Interviewer: What surface of the target does this binder cover?

Designer: A patch of strands, loops and one helix on a DUF1499 domain-containing protein from Oceanospirillaceae. The 94-residue minibinder meets it mainly through its third helix. Every structure and binding effect here is computed rather than measured.

Interviewer: The target sequence is: MKKNSRLTWWIPALLYLAGCSSQAPSDLGLHDGRLAPCPGTPNCVGSEYPDSAEWVAPLNFSDPAPQAWARLQARVQAQGGQIESVSDIYMWATYRSKLLRFIDDVEFRLDAEQQRIQLRSASRLGYSDLGVNRERIEALRSTFATE

The starting binder, our first parent sequence, is: GDEEIEERLEAVREKGQEAAEQNLSPEEMQDVLRELSQDMISIIKSMSPEQRRRYKREFRELYRDAFFLLQMSGALNEALQELMEELQELIESI

Predicted starting complex, target first:
Amino acid sequence: MKKNSRLTWWIPALLYLAGCSSQAPSDLGLHDGRLAPCPGTPNCVGSEYPDSAEWVAPLNFSDPAPQAWARLQARVQAQGGQIESVSDIYMWATYRSKLLRFIDDVEFRLDAEQQRIQLRSASRLGYSDLGVNRERIEALRSTFATE
Amino acid sequence: GDEEIEERLEAVREKGQEAAEQNLSPEEMQDVLRELSQDMISIIKSMSPEQRRRYKREFRELYRDAFFLLQMSGALNEALQELMEELQELIESI
């Protein structure tokens, strides 16, 4: 039932987005010890699966893992992320946009043996994020590297 | 300096939030998106290179939200498309 009637079938974008974007996605967390792969849409980037177009490098560190992990938490908060949960090896934070209140979920997995932090940054809704998730991670990489 | 920029950005955010909460017609949304785009361009052009770098992420996020609102509202026209392309190029040049 496609109509050229903007007035009859319009659903306000904000109402639709708010109703769908408030639920945390089911793929949060570790699955077989790794962050979930990106689903193939350009609004997700991740480090766990190097063959994907959505791939970004993990965060490397050379200081002791507990110090690097604490530094990451501080940098996420300074960047405007809200830490929703954190353990010794896993962190989930949310970033909410100012206009449409989009929620992006950012997750981290500490790999102390390889001295790197794996990551995933994904929007809950939409197809393209116009580079928002990738830029967030690269900005975080820059500030995480400086002590 | 940054205080004036923050005030202008807050005005942009408030206007966008109000528009997103209302059931605007596509024509009304065109007017809002044009104003938001023009305001963001004006703000960026008033900034020093260092200020632009500090706010680049915020402008990209605002642009994503505005673009998504455009897509969901059906408000696109040629003039607005050209304006939003100018804004995108300006943000990317930072």

Binder Arg64, in helix 3, forms a salt bridge with target Asp104, hydrogen-bonds to Ser123 and touches Phe102, Asp129 and Val132. What is predicted for R64P?

Designer: Decline, and a large one. No reliable bound structure emerges. Proline cannot make arginine's polar contacts and probably disrupts the helix too.

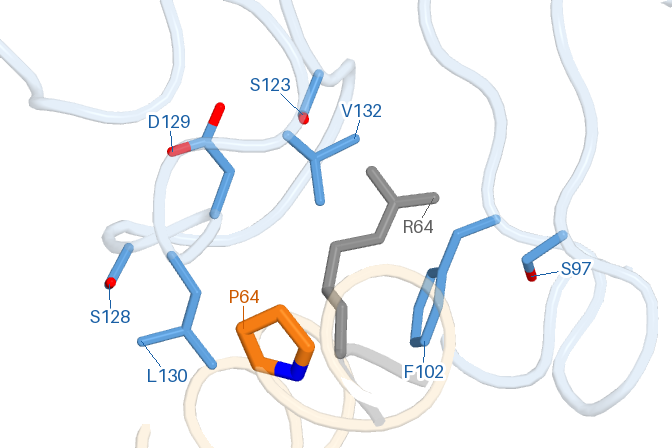
R64P near target Phe102, Ser123 and Asp129, with the old side chain gray, the new one orange and target residues blue. These views use one predicted model apiece and draw its polar contacts as dashes; the description keeps to bonds found in a majority of the models.

Interviewer: On the same helix, Arg60 hydrogen-bonds to the target's Leu130 backbone and pairs with Glu135, while Leu62 touches target Leu99. Is binding predicted to drop with R60V+L62S?

Designer: Yes, it's predicted to drop, and the binder's placement becomes uncertain. Losing arginine's polar contacts or leucine's nonpolar surface could be responsible; this mutant doesn't separate them.

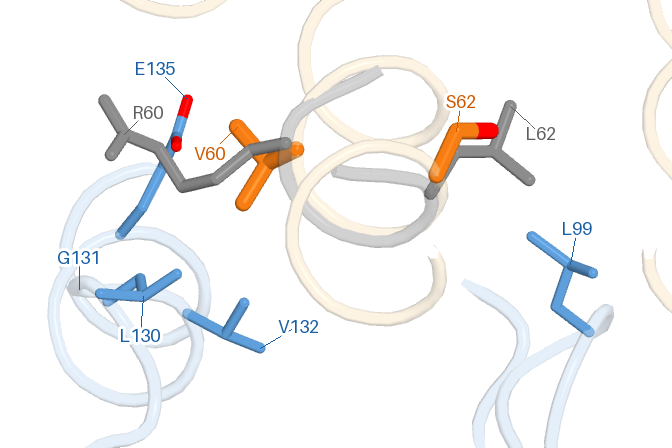
R60V+L62S laid onto the parent's pose, beside target Leu99, Leu130 and Glu135.

Interviewer: Binder Lys56 touches target Glu135, and binder Asp65 hydrogen-bonds to target Ser97 and the backbone of Leu99 and Leu100. Is K56R+D65Y a stronger binder than the parent sequence?

Designer: No, it's predicted to be weaker, with no dependable pose. K56R keeps its charge, so I suspect the bulky tyrosine, which would struggle to replace a compact carboxylate against that loop. Neither mutation is isolated, though.

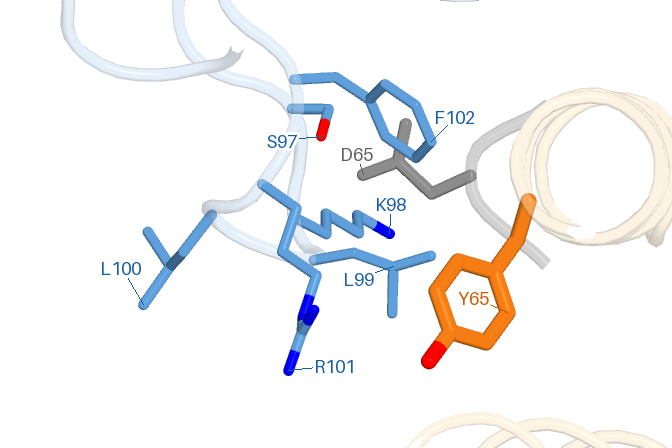
D65Y beside target Ser97, Leu99 and Leu100.

Interviewer: In binder helix 1, Arg13 rests against target Lys98. How would you sum up R13I?

Designer: Improvement, by a large predicted margin, so it becomes the parent sequence. Ile13 touches target Lys98 and Leu99, and a nonpolar side chain plausibly suits them better than another positive charge. The binder also shifts, bringing its Arg57 into a hydrogen bond with the target's Gln79 backbone and close to target Arg136.

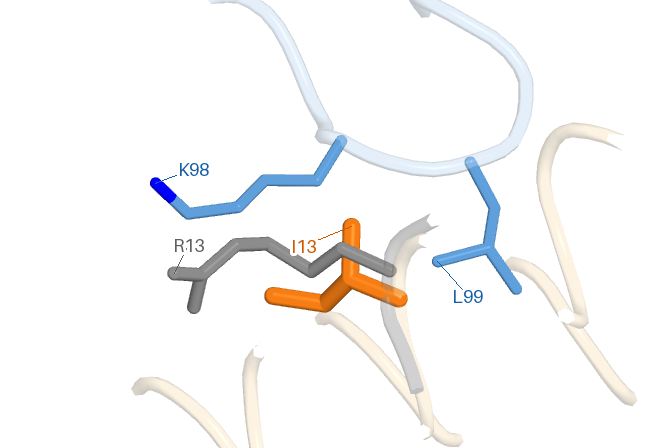
R13I beside target Lys98 and Leu99.

Interviewer: Back in helix 3, Phe68 lies against target Phe102. Assume F68R is introduced. Does predicted binding fall?

Designer: Yes, steeply. Arg68 still reaches Phe102, but the pose moves and binder Arg60 loses its salt bridge to target Glu135. A charged group is probably a poor substitute for a ring on this hydrophobic surface.

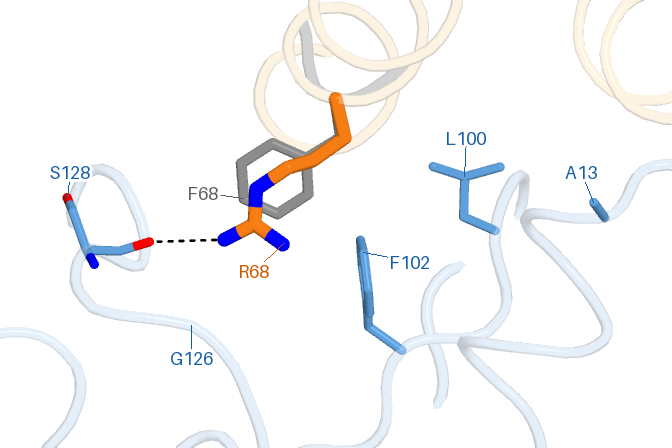
F68R near target Leu100 and Phe102.

Interviewer: Binder Glu21, in helix 1, and Gln22, in the following loop, have no lasting target contact. Does E21R+Q22R bind more strongly?

Designer: No, it's predicted to be about equivalent, and the parent sequence stays. The pose shifts, but neither arginine finds a steady partner, which may be why the added charge matters little.

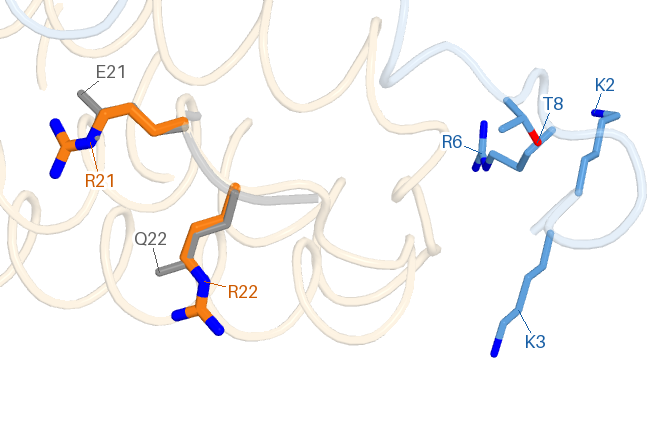
E21R+Q22R with target Lys2, Lys3 and Arg6.

Interviewer: Glu18, also in helix 1, lacks a steady contact too. Your prediction for the effect of E18R+E21V?

Designer: None. Val21 meets target Tyr16 and binder Pro26 meets target Trp9, while Arg18 stays free. These peripheral contacts apparently add little, and the mutations aren't kept.

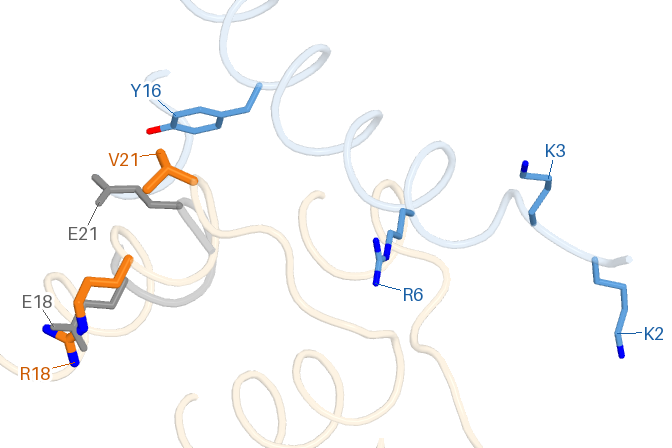
E18R+E21V with target Arg6 and Tyr16.

Interviewer: Binder Arg57, in helix 3, bonds to the target's Gln79 backbone and lies against Glu135 and Arg136. Would R57S be expected to lower binding?

Designer: No, it's predicted to rise, and this mutant becomes the parent sequence. Ser57 only grazes target Glu135, Arg136 and Ala139, while binder Glu61 moves from target Val132 to Ser97, near Asp104. Relieving repulsion from Arg136 may outweigh the lost hydrogen bond.

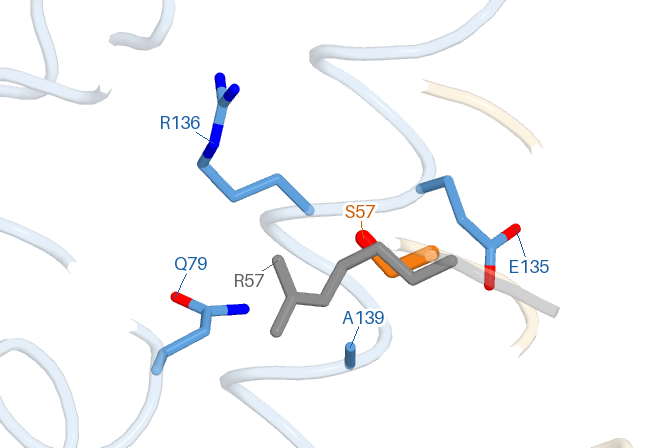
R57S near target Gln79, Glu135, Arg136 and Ala139.

Interviewer: Binder Arg60 still bonds to the target's Leu130 backbone, and binder Asp65 to target Ser97 and the backbone from Lys98 to Leu100. Is R60A+D65R stronger than the parent sequence?

Designer: No, far weaker in the prediction, with no trustworthy complex. Arginine cannot accept hydrogen bonds from backbone amides as aspartate can, so D65R is a likely cause, though the small Ala60 may contribute.

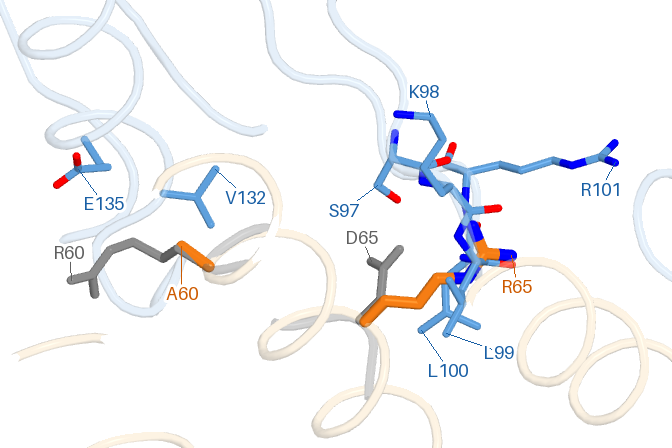
R60A+D65R laid onto the parent's pose, near target Ser97, Leu99, Val132 and Glu135.

Interviewer: Binder Glu61 touches target Ser97 and forms a salt bridge with Arg136, one helical turn from where Asp65 holds the target loop. What's the verdict on E61R+D65F?

Designer: A large predicted decline, and the binding mode is unresolved. Phenylalanine's ring cannot replace those hydrogen bonds, and Arg61 might repel target Arg136. Either could hurt.

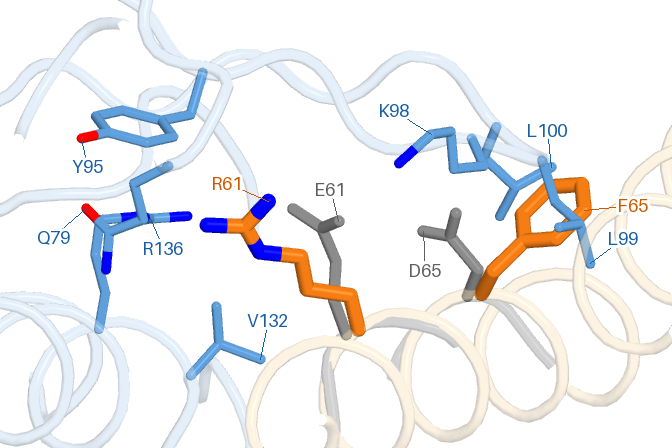
E61R+D65F laid onto the parent's pose, near target Leu99, Leu100 and Arg136.

Interviewer: Besides its backbone bond, binder Arg60 touches target Gly131, Val132 and Glu135. Leu70, also in helix 3, has no stable contact. With R60V+L70A, is binding predicted to drop?

Designer: No, it's predicted to rise, and both mutations carry forward. Val60 loses the hydrogen bond but keeps the packing. Binder Ser57 settles against target Glu135, and binder Glu61 loses its salt bridge. Valine seems sufficient here, which casts suspicion on L62S earlier, although the parent differed. The gain can't be assigned to either mutation alone.

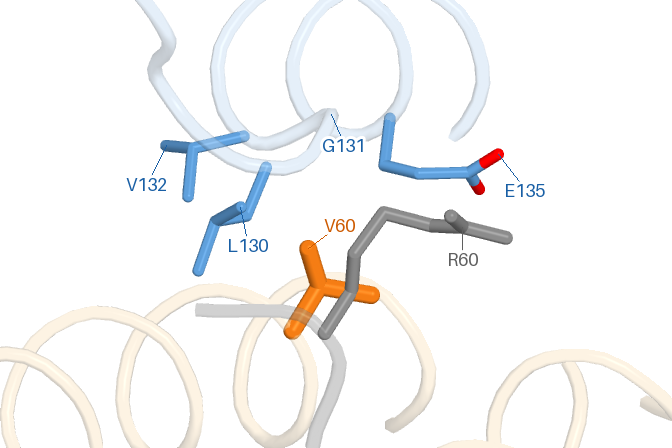
R60V beside target Gly131, Val132 and Glu135.

Interviewer: Binder Glu61 now sits on target Ser97 near Asp104, and binder Met72 touches target Leu100. Is E61R+M72E the stronger binder?

Designer: No, it's predicted to be much weaker. Arg61 meets target Val132, Glu72 hardly reaches Leu100, and binder Asp65 loses its hold on that leucine. New polar contacts, from binder Ser57 to target Glu135 and binder Glu58 to target Lys98, don't compensate. Loosening around Leu100 is a plausible cause.

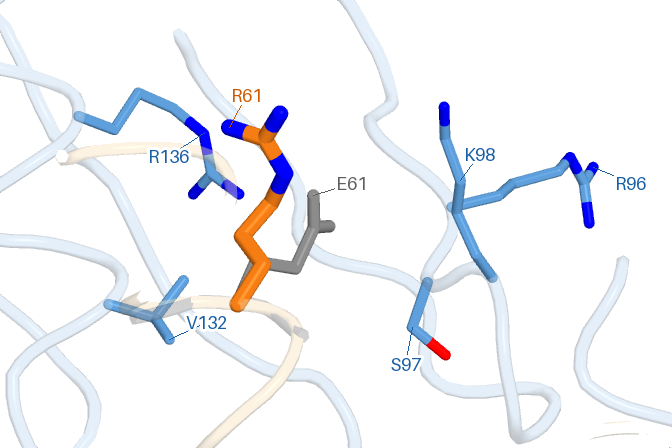
E61R near target Ser97, Val132 and Arg136.

Interviewer: Gly74, in a binder loop, makes no regular target contact. G74S?

Designer: Decline, predicted to be severe, with no convincing pose. The contacts don't explain it. Perhaps the loop needs a backbone shape that glycine adopts more easily.

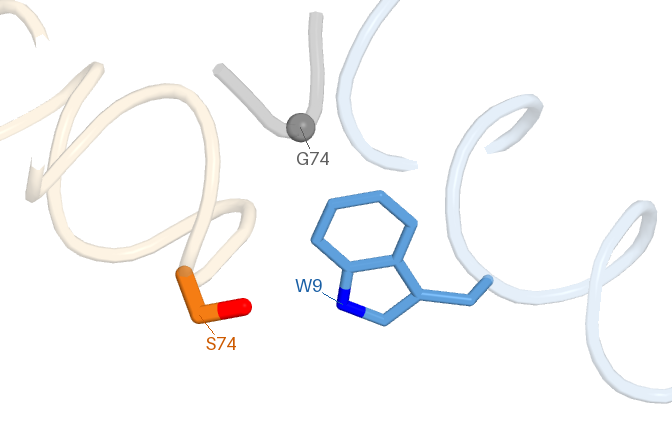
G74S laid onto the parent's pose, with target Trp9.

Interviewer: Gly16, in binder helix 1, just brushes target Leu99, and binder Phe68 rests on target Phe102. Should we expect weaker binding from G16Y+F68M?

Designer: Yes, a sharp drop is predicted. Tyr16 still only brushes Leu99 and Met68 still touches Phe102, so the contacts give no clear reason. The missing ring at 68 or the added bulk at 16 could be responsible.

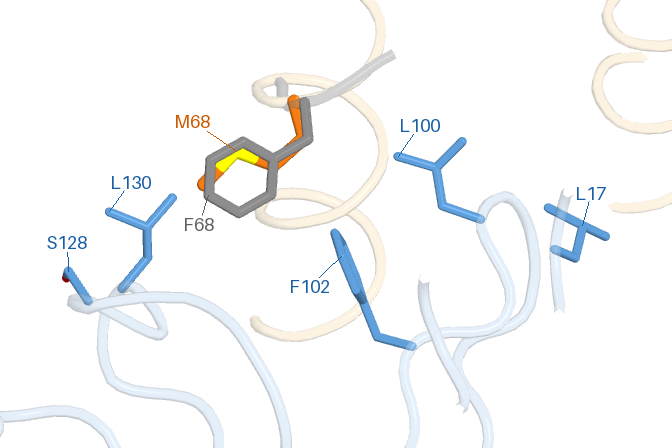
F68M near target Leu100, Phe102 and Leu130.

Interviewer: Binder Gln17 hydrogen-bonds to the target's Lys98 backbone and touches Leu99. Does Q17V outdo the parent sequence?

Designer: No, predicted binding is about the same, so it isn't kept. Val17 retains the Leu99 contact, and binder Glu61 regains its salt bridge with target Arg136. The lost hydrogen bond seems either minor or offset.

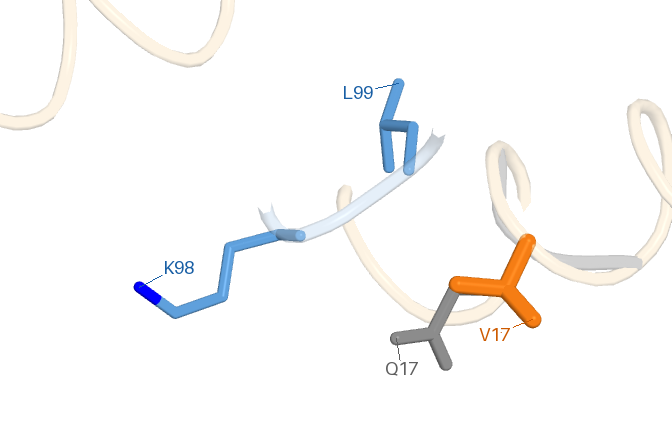
Q17V beside target Lys98 and Leu99, with the old binder laid onto the new pose.

Interviewer: Binder Ser57 touches target Glu135, and binder Phe68 touches target Phe102. Briefly, what is predicted for S57D+F68K?

Designer: A large decline, with no reliable placement. Asp57 may repel Glu135, and Lys68 again replaces the aromatic ring with a charge, though their shares are unknown.

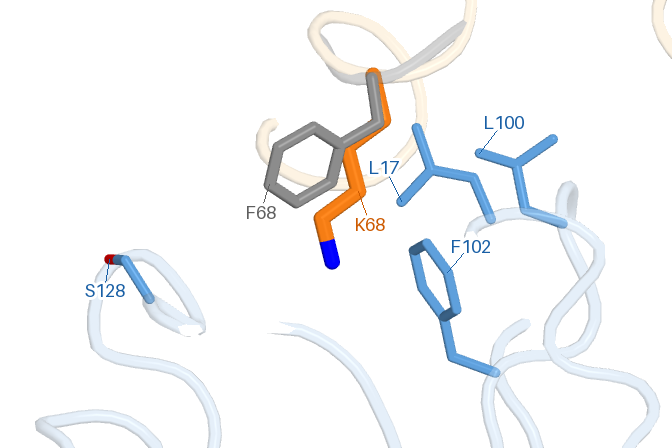
F68K laid onto the parent's pose, near target Leu100 and Phe102.

Interviewer: Which design ranks best overall?

Designer: R13I+R57S+R60V+L70A, predicted to bind far better than the start, with a confidently modelled interface. Its sequence is: GDEEIEERLEAVIEKGQEAAEQNLSPEEMQDVLRELSQDMISIIKSMSPEQRRRYKSEFVELYRDAFFLAQMSGALNEALQELMEELQELIESI

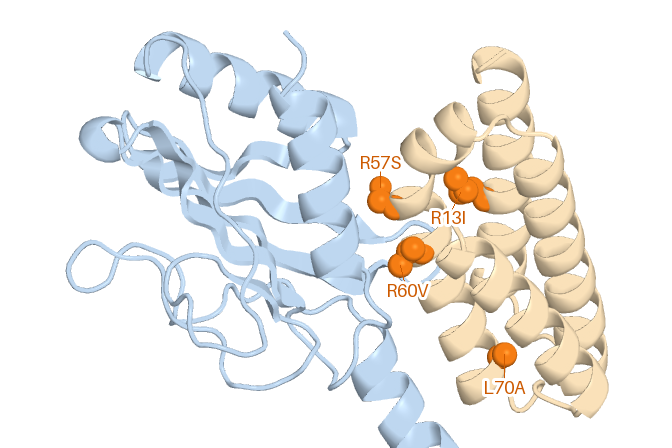
The final complex, with the target pale blue, the binder pale orange and side chains that differ from the start as orange spheres.

Interviewer: So what does this target want from a binder?

Designer: The predictions favor a helix that presents Asp65 to target Ser97 and the adjoining loop backbone, Arg64 to target Asp104 and Ser123, and an aromatic Phe68 to target Phe102. Around these, binder Leu62, Leu69 and Met72 cover target Leu99 and Leu100, while binder Tyr63 and Phe67 cover target Leu130. On the binder, they also favor a nonpolar residue at 13, a small neutral one at 57, and Val60 together with Ala70.

They argue against proline at 64, serine in place of Gly74 and positive charge at 68. Bulky replacements for Asp65 and arginine at 61 also fare poorly, though that evidence comes only from paired mutations. Extra arginines at binder positions 18, 21 and 22 bring no predicted gain.